Shaping a nanobody against a probable 2-phosphosulfolactate phosphatase

The starting design is a 126-residue nanobody that rests its three binding loops, the CDRs, on helices and loops of a probable 2-phosphosulfolactate phosphatase. All structures and outcomes here are computed, and none has been confirmed by experiment.

Target sequence: MSDPLSGRKPATVDVVFAPDLVPFADLTEKVVVAIDILRATSTITTALANGAASVTPVLTPAEAFSAAKRQANTLCCGERKGRKVDGFSLGNSPREFTPENIANKHLVTTTTNGTRTIRACLAAKHLLLGSFLNRLAVVKFIQDAKSDVVFVCAGRVGQFCTEDSVFAGACLSFLSSWQLSDAAKTALLLYQHHQADLLTMLKQCDHGRYLVSIDLAEDLDFCAQVDLYPIVPQMIDGRIRQKTIDT

Starting binder: QVQLVESGGGLVQAGDSLRLSCAASGRTSRIIASGWFRQALGKEREFVAVIFRGADITYYTDSVKGRFTISRDNAKNTVYLQMNSLKPEDTAVYYCARSTYVNIRRNLKSDGYQYWGQGTQVTVSS

Predicted complex (target, then binder):
């Protein structure tokens, strides 16, 4: 028998502002959106939009090299301290992930914060990746699923970061029929403050300033684009793919 | 490696409806963007509608909004264009297009698509 109360109570939305708070959240049976705006989830979304077959998040460069040896047509990608790992084919700048570079290839990626955060969310019923680039697609998935949602921010070095929370708030601005937690209400207020100029927000936040200091300022322009890629990257069996099959 | 076949065109009167179908075969598992374009005699091919697989986000050219609906059936690898309240200015050859690339700025233009059907004629008499 279906639950006769499932339609009477509004679905809830919560925000986890930093990865250390994930153990205190219940992710089971929920839609979880992993967020690392600068740059991991923006870059993974770009790669899939440009035709990558899959993206596998791993925790270390050694794991990435090992995974690439086991699978043909696979590139190692990712960063430490913002720069490409020695021996990898690509770094973590979304502008590197062109169709010419990555179409039909499998990617194995490791980043300082983003891949750990994505891997920490595996208890989710649906684990999605969010960025400004695919914001509307993420919102549409959430609205169609009509289930409880948790936005999980990768943060910066284990701590709060502005840009991840602003993205969560941008999504929340479309979810008025949902019951927002105190954290979700806070993220919405942050978005309302920054919504007129997301690029300036990225330039002023701590990680954005760091990226500028290492000559990656153009990545901020790229990551500030809204709704360029109407896709929903989803973690399925250890790989991130575009959802392409209705079942 | 992807083949597209349109069907459902024909001759109708103004105010009538038609439903176009675009069946795909071959290596279709990575296709995300599916669109319809049309080309009237003596004119350039123009965007009509697009649907993006997964979230089912859609966009339409202004002249067909409210009259045309794009939809898909993943089990049949088929995309539809339901055309209601047809006008003589809708007369054109309609082309199905699909792509593994997803970029909304590109997918509203013909150069955003990798695979094309041969077209089906729609003629709307007054």
């Amino acid at each position: 028998m279906s639950d006769p109360l499932s339609g009477r109570k509004p679905a809830t939305v919560d925000v986890v502002f930093a990865p250390d708070l994930v153990p205190f959240a219940d992710l089971t049976e929920k839609v979880v959106v992993a967020i690392d705006i600068l740059r991991a989830t923006s870059t993974i979304t770009t790669a899939l939009a440009n035709g990558a077959a899959s993206v596998t998040p791993v925790l270390t460069p050694a794991e990435a090299f090992s995974a690439a040896k086991r699978q043909a047509n696979t590139l190692c990608c990712g960063e430490r301290k913002g720069r490409k790992v020695d021996g990898f084919s690509l770094g973590n700048s979304p502008r590197e992930f062109t169709p010419e570079n990555i179409a039909n290839k499998h990617l194995v990626t490791t980043t300082t914060n983003g891949t750990r955060t994505i891997r920490a969310c595996l208890a989710a019923k649906h684990l999605l990746l969010g960025s400004f680039l695919n914001r509307l697609a993420v919102v549409k998935f959430i609205q169609d699923a009509k289930s409880d949602v948790v936005f999980v921010c990768a943060g910066r070095v284990g701590q709060f970061c502005t840009e991840d929370s602003v993205f969560a708030g941008a999504c929340l601005s479309f979810l008025s029929s949902w019951q927002l937690s105190d954290a979700a209400k806070t993220a919405l207020l942050l978005y309302q403050h920054h919504q007129a100029d997301l690029l300036t927000m990225l330039k002023q936040c701590d990680h954005g300033r760091y990226l500028v200091s290492i000559d990656l300022a153009e990545d901020l322009d790229f990551c500030a684009q809204v709704d360029l890629y109407p896709i929903v990257p989803q973690m399925i069996d250890g790989r991130i793919r575009q959802k392409t099959i209705d079942t | 490696q992807v083949q597209l076949v349109e069907s459902g065109g024909g001759l109708v009167q103004a105010g009538d409806s038609l439903r176009l179908s675009c069946a795909a075969s071959g290596r279709t598992s990575r296709i995300i963007a599916s669109g319809w374009f049309r080309q009237a005699l003596g004119k350039e091919r123009e965007f009509v509608a697009v649907i993006f697989r997964g979230a089912d986000i859609t966009y339409y050219t202004d002249s067909v909004k409210g009259r045309f609906t794009i939809s898909r059936d993943n089990a049949k690898n088929t995309v539809y264009l339901q055309m209601n309240s047809l006008k003589p200015e809708d007369t054109a050859v309609y082309y199905c297009a699909r792509s593994t690339y997803v970029n909304i700025r590109r997918n509203l233009k013909s150069d955003g698509y990798q695979y094309w059907g041969q077209g089906t004629q729609v003629t709307v008499s007054s």

Numbering runs sequentially along each chain, not by an antibody scheme. The binder's CDR3 lies along the target's Leu228 to Ile231 and forms backbone hydrogen bonds with target Ala49 and Leu228. CDR2 covers target Pro230 and the helix carrying Leu136, Ala137 and Lys140, while CDR1 reaches target Gly51 and Gln242. Each variant is made from the best design so far, the incumbent, and compared with it.

The binder's Phe52, in CDR2, packs on target Pro230, and its Ile104, in CDR3, meets target Leu228 through both packing and a backbone hydrogen bond. Would the Phe52Tyr and Ile104Val variant be expected to bind better or worse than the starting design?

Prediction: Better, and it becomes the incumbent. Tyr52 stays on Pro230, while Val104 keeps its hold on Leu228 and also meets Pro230. Binder Arg72 loses a salt bridge to target Asp246. The shorter side chain may let CDR3 settle closer, but neither replacement can be credited alone.

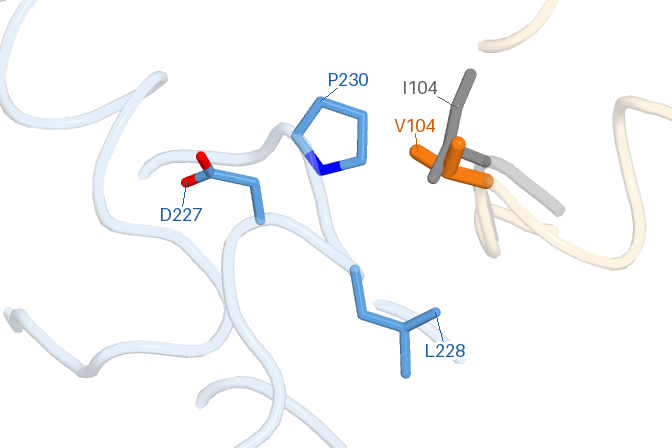
Ile104Val near target Asp227, Leu228 and Pro230, with the old side chain gray, the new one orange and target residues blue. Only one of the repeated predictions is pictured each time, with dashes for its possible hydrogen bonds; a bond that most other predictions lack is treated as absent in the text.

The binder's Ala55, in CDR2, lies against target Ala137 and Lys140, and its Val102, in CDR3, against Pro230 and Ile231. Could Ala55Val with Val102Ala cost the binder some of its predicted grip?

Prediction: No, the modelled grip tightens, and both replacements are kept. Val55 contacts Ala137, Pro230 and Ile231, while Ala102 touches Pro230 and Ala49 and bonds to the Ala49 backbone. The pair may work as a trade, with CDR2 covering Ile231 as CDR3 withdraws from it.

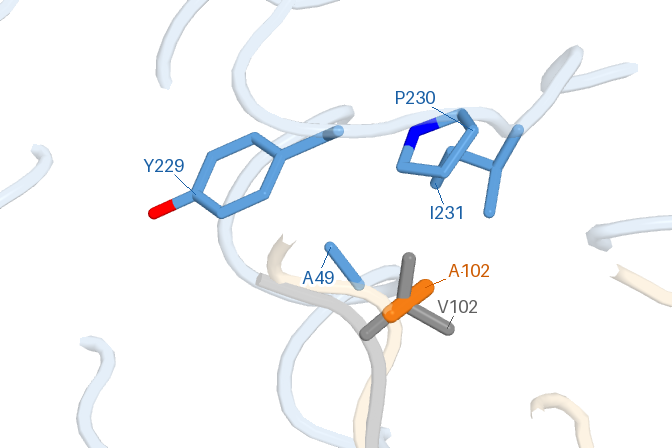
Val102Ala beside target Ala49, Tyr229, Pro230 and Ile231.

The binder's Asn103, in CDR3, rests on target Leu228 and Tyr229. If you tried Asn103Gln, what would you anticipate for predicted binding?

Prediction: A steep decline, so Asn103 stays. Glutamine touches the same residues, and the contacts offer no explanation. Perhaps the exact length and shape of asparagine help set the loop's conformation.

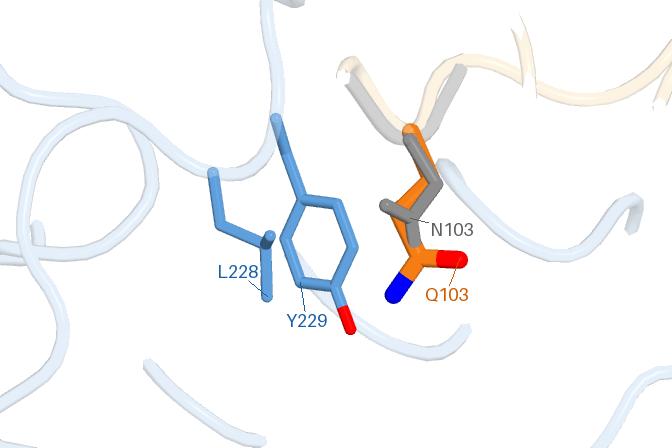
Asn103Gln next to target Leu228 and Tyr229.

The binder's Gly54, in CDR2, only grazes target Lys243. Would the Gly54Ser variant be expected to bind better or worse than the incumbent?

Prediction: Neither; about the same, and the incumbent stands. Ser54 packs on Lys243, and neighbouring binder Val55 exchanges target Ile231 for Lys140. There seems to be room for a small side chain, but little to gain.

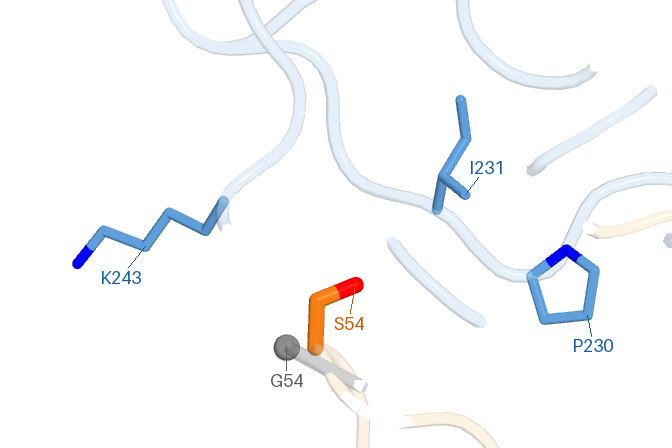
Gly54Ser with target Pro230, Ile231 and Lys243.

The binder's Thr100, in CDR3, makes only faint contact with target Ala49 and Gly51. Could Thr100Leu weaken the modelled hold on the target?

Prediction: No, the computed hold strengthens, and Leu100 is carried forward. Leucine is just as remote from the target, and the only gain is binder Asn74 touching target Asp246. That hardly explains the result; leucine may instead support the loop from within the binder.

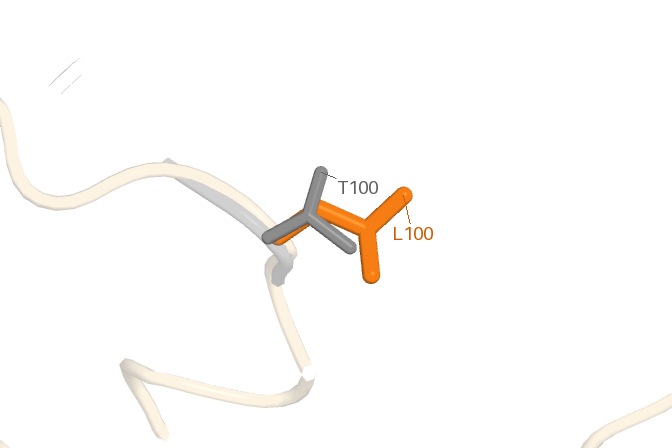
Thr100Leu, with no target residue near enough to be drawn.

The binder's Ile32, in CDR1, packs on target Ile231 and Gln242, while its Gly54 skims Gln242, Lys243 and Ile245. What would you anticipate for predicted binding from Ile32Arg together with Gly54Ser?

Prediction: A decline, and neither is kept. Arg32 merely brushes target Leu48, Gly51, Ala52 and Gln242. Ser54 forms a hydrogen bond to Gln242, but binder Arg53 loses its backbone bond there. Since Gly54Ser alone was neutral earlier, the likelier cause is exchanging compact nonpolar packing for a long, charged side chain.

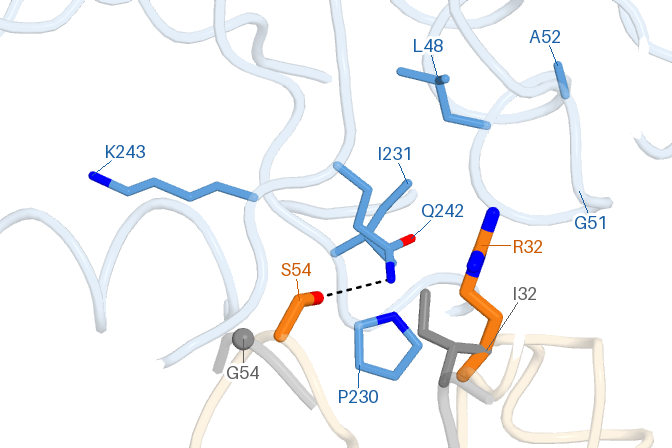
Ile32Arg and Gly54Ser among target Leu48, Gly51, Ala52, Pro230, Ile231, Gln242 and Lys243.

The binder's Ala102 joins target Ala49 through a backbone hydrogen bond. Would the Ala102Met variant be predicted to bind better or worse than the incumbent?

Prediction: Far worse, so alanine remains. Met102 keeps the bond and reaches target Pro230 and Ile231, but binder Arg53 lets go of target Gln242 and Thr244. Methionine probably crowds the patch that binder Val55 already covers, disturbing CDR2.

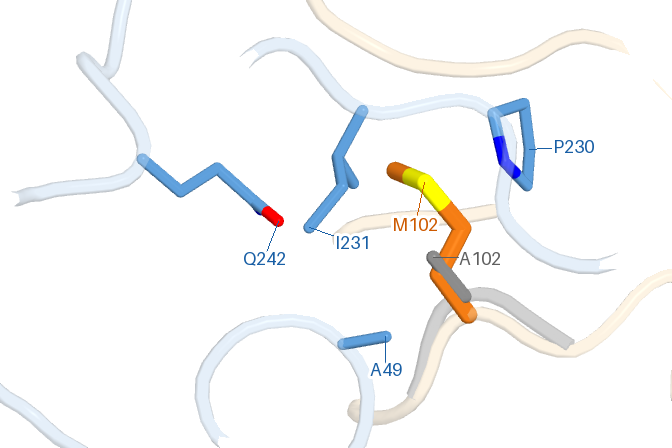
Ala102Met near target Ala49, Pro230, Ile231 and Gln242.

The binder's Arg105, in CDR3, hydrogen-bonds to target Gln225 and leans on Leu228. Could Arg105Lys cost some of the predicted grip?

Prediction: No, the modelled grip stays much as before, and the incumbent is retained. Lys105 makes the same contacts. A long chain ending in a hydrogen-bond donor appears to be enough here.

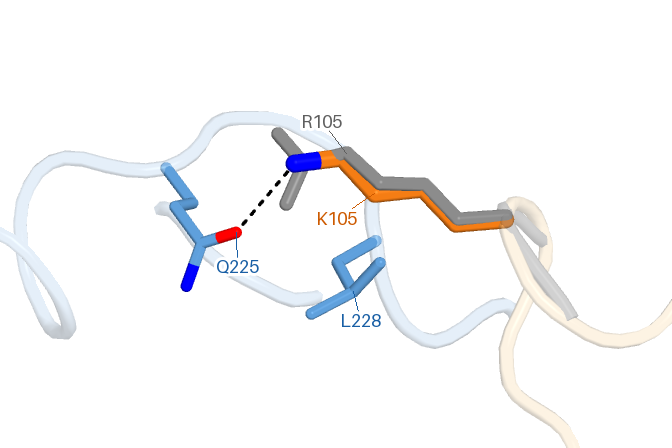
Arg105Lys beside target Gln225 and Leu228.

Binder Asn103 still sits against target Leu228 and Tyr229. If you tried Asn103Trp, what change in computed binding would you anticipate?

Prediction: A large decline, and it is dropped. Tryptophan packs on the same pair and finds no new partner. The contacts do not reveal the cause, though so large a ring may fit this loop poorly.

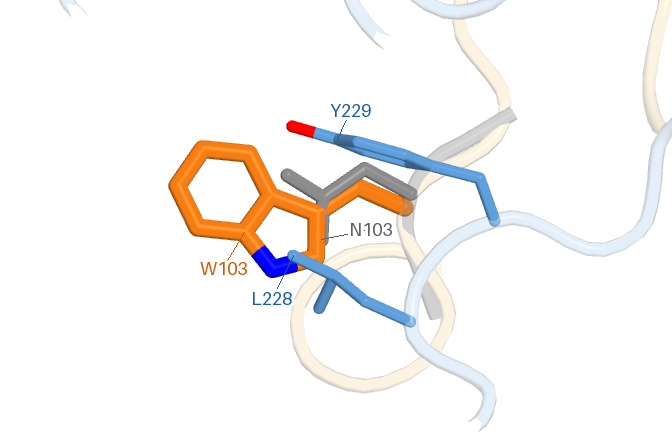
Asn103Trp against target Leu228 and Tyr229.

The binder's Ile57, in CDR2, bridges target Leu136 and Ala137 on the helix and Pro230 on the loop. Would the Ile57Phe variant be expected to bind better or worse?

Prediction: Much worse, so Ile57 stays. Phe57 keeps those partners and adds target Lys140, showing that extra contact need not help. A broad, flat ring may wedge awkwardly where branched isoleucine fits.

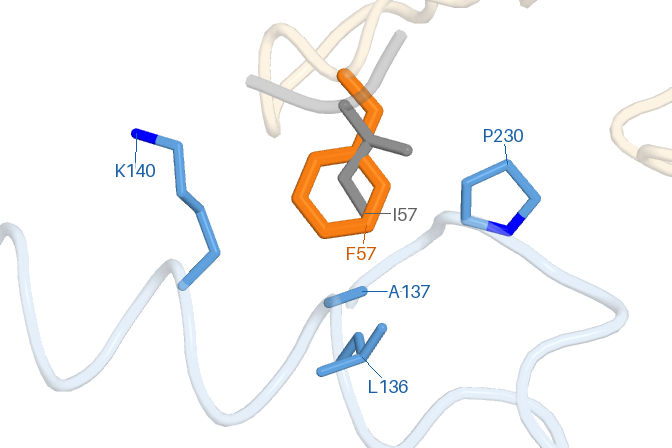
Ile57Phe with target Leu136, Ala137, Lys140 and Pro230.

The binder's Tyr101, in CDR3, lies on target Asn50 and Pro99. Could Tyr101Met loosen the modelled grip?

Prediction: No, the computed grip is about the same, and tyrosine is retained. Met101 covers both residues, suggesting that this spot needs packing surface more than a ring or hydroxyl.

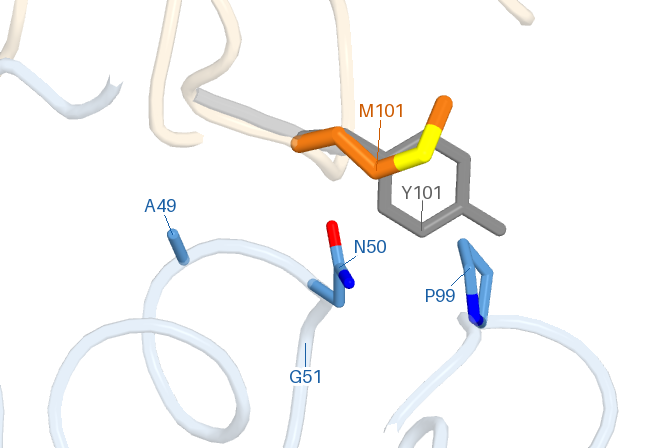
Tyr101Met near target Ala49, Asn50, Gly51 and Pro99.

Back at binder Asn103, on target Leu228 and Tyr229, what would you anticipate for predicted binding from Asn103Leu?

Prediction: A sharp decline, leaving the incumbent in place. Leu103 touches the same residues, but binder Arg105 loses target Gln225 and Leu228, and binder Asp56 comes close to the like-charged target Asp144. Leucine is near asparagine in size and glutamine shares its amide, so the position seems to need both shortness and polarity.

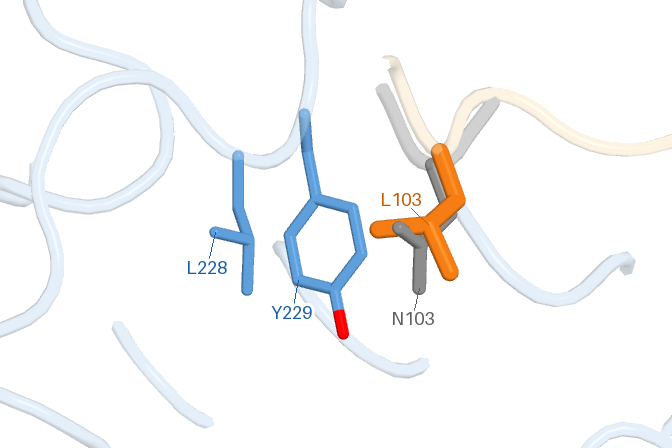
Asn103Leu alongside target Leu228 and Tyr229.

The binder's Tyr52 sets its ring against target Pro230. Would the Tyr52Gln variant be predicted to bind better or worse than the incumbent?

Prediction: Far worse, and Tyr52 is kept. The variant has no reliable modelled placement, so its contacts cannot be read. Aromatic rings stack well on proline, and flexible, polar glutamine probably cannot supply that support.

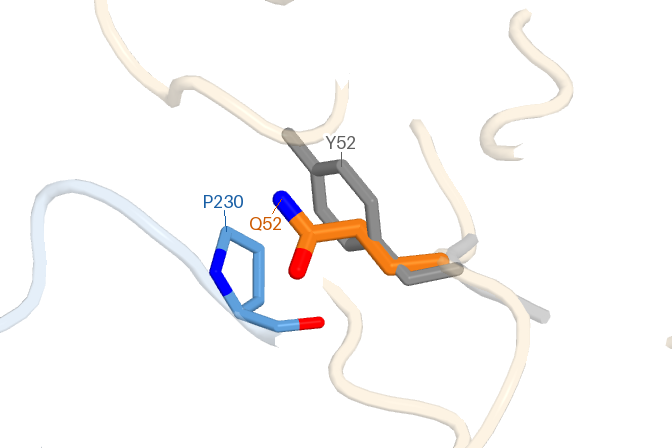
Tyr52Gln near target Pro230, with the variant laid onto the earlier design's pose.

The binder's Val55 nestles among target Ala137, Pro230 and Ile231. Could Val55Lys cost the binder some of its predicted grip?

Prediction: Yes, the modelled grip loosens greatly, and valine remains. This variant cannot be positioned on the target with confidence either. Burying a long, charged side chain in a nonpolar patch is the likely penalty.

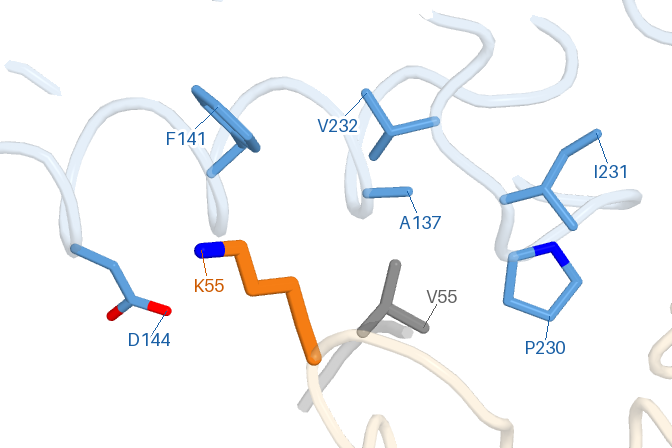
Val55Lys laid onto the earlier design's pose, amid target Ala137, Phe141, Asp144, Pro230, Ile231 and Val232.

The binder's Ile32 touches target Ile231 and Gln242. If you tried Ile32Leu, what would you anticipate for computed binding?

Prediction: An improvement, and this variant becomes the incumbent. Leu32 keeps Gln242 and packs on target Ala49 in place of Ile231. With size and nonpolar character unchanged, branching farther from the backbone probably gives the better fit.

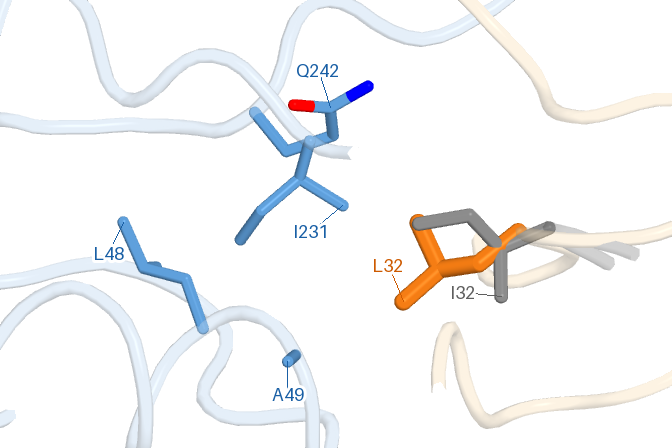
Ile32Leu near target Leu48, Ala49, Ile231 and Gln242.

Binder Leu32 now spans target Ala49 and Gln242. Would the Leu32Tyr variant be expected to bind better or worse?

Prediction: Far worse, so leucine stays. Tyr32 holds on to Gln242 but loses Ala49. The space appears suited to a medium aliphatic side chain and too tight for a bulky ring.

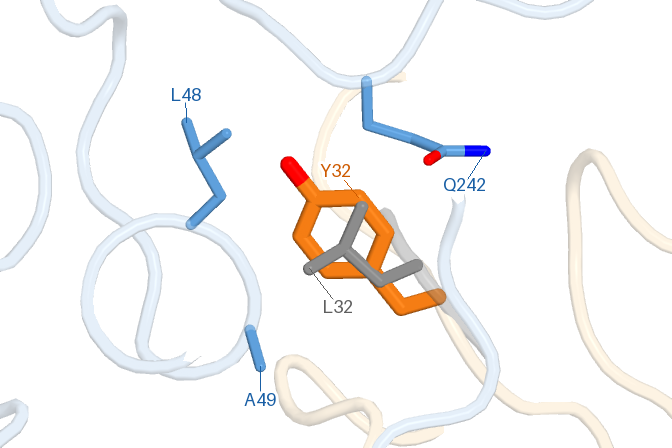
Leu32Tyr beside target Leu48, Ala49 and Gln242.

The binder's Tyr52 rests on target Pro230, and its Gly54 lightly touches Gln242 and Lys243. Could Tyr52Phe with Gly54Val weaken the predicted hold?

Prediction: Yes, the modelled hold weakens greatly, and neither replacement is kept. Phe52 still meets Pro230 and Val54 packs on Gln242, but binder Arg53 loses its backbone hydrogen bond to Gln242. Branched valine may strain the CDR2 turn, though the missing tyrosine hydroxyl could also matter.

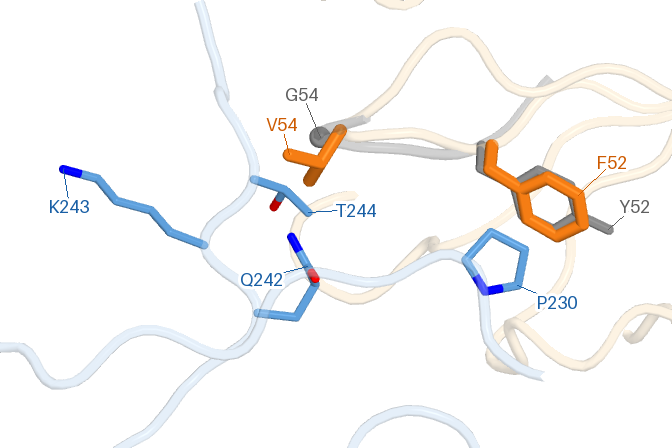
Gly54Val and Tyr52Phe with target Pro230, Gln242, Lys243 and Thr244.

The best design overall carries Ile32Leu, Phe52Tyr, Ala55Val, Thr100Leu, Val102Ala and Ile104Val. It is predicted to bind far better than the starting design, with a confidently modelled interface.

Final binder: QVQLVESGGGLVQAGDSLRLSCAASGRTSRILASGWFRQALGKEREFVAVIYRGVDITYYTDSVKGRFTISRDNAKNTVYLQMNSLKPEDTAVYYCARSLYANVRRNLKSDGYQYWGQGTQVTVSS

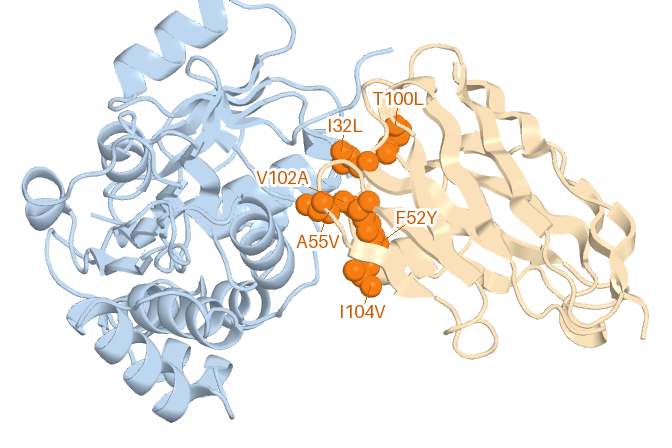
The whole final complex, with the target pale blue, the binder pale orange and side chains that differ from the start as orange spheres.

What does this target want from a binder? The predictions favor close, mostly nonpolar packing around target Pro230: an aromatic ring at binder position 52, valine at 55 and 104, and isoleucine at 57. They favor leucine at 32, against target Ala49 and Gln242, and at 100, where the benefit seems indirect. A small residue at binder 102 and asparagine at 103 suit the CDR3 stretch that bonds to the backbones of target Ala49 and Leu228. Binder 101 accepts tyrosine or methionine, 105 arginine or lysine, and 54 glycine or serine.

The predictions argue against bulkier side chains at binder 32, 57 and 102, a charge at 55 and probably at 32, removing the ring at 52, and replacing Asn103. Variants that lose binder Arg53's backbone bond to target Gln242 also fare poorly. Throughout, the models favor a side chain that fits its space over one that simply touches more of the target.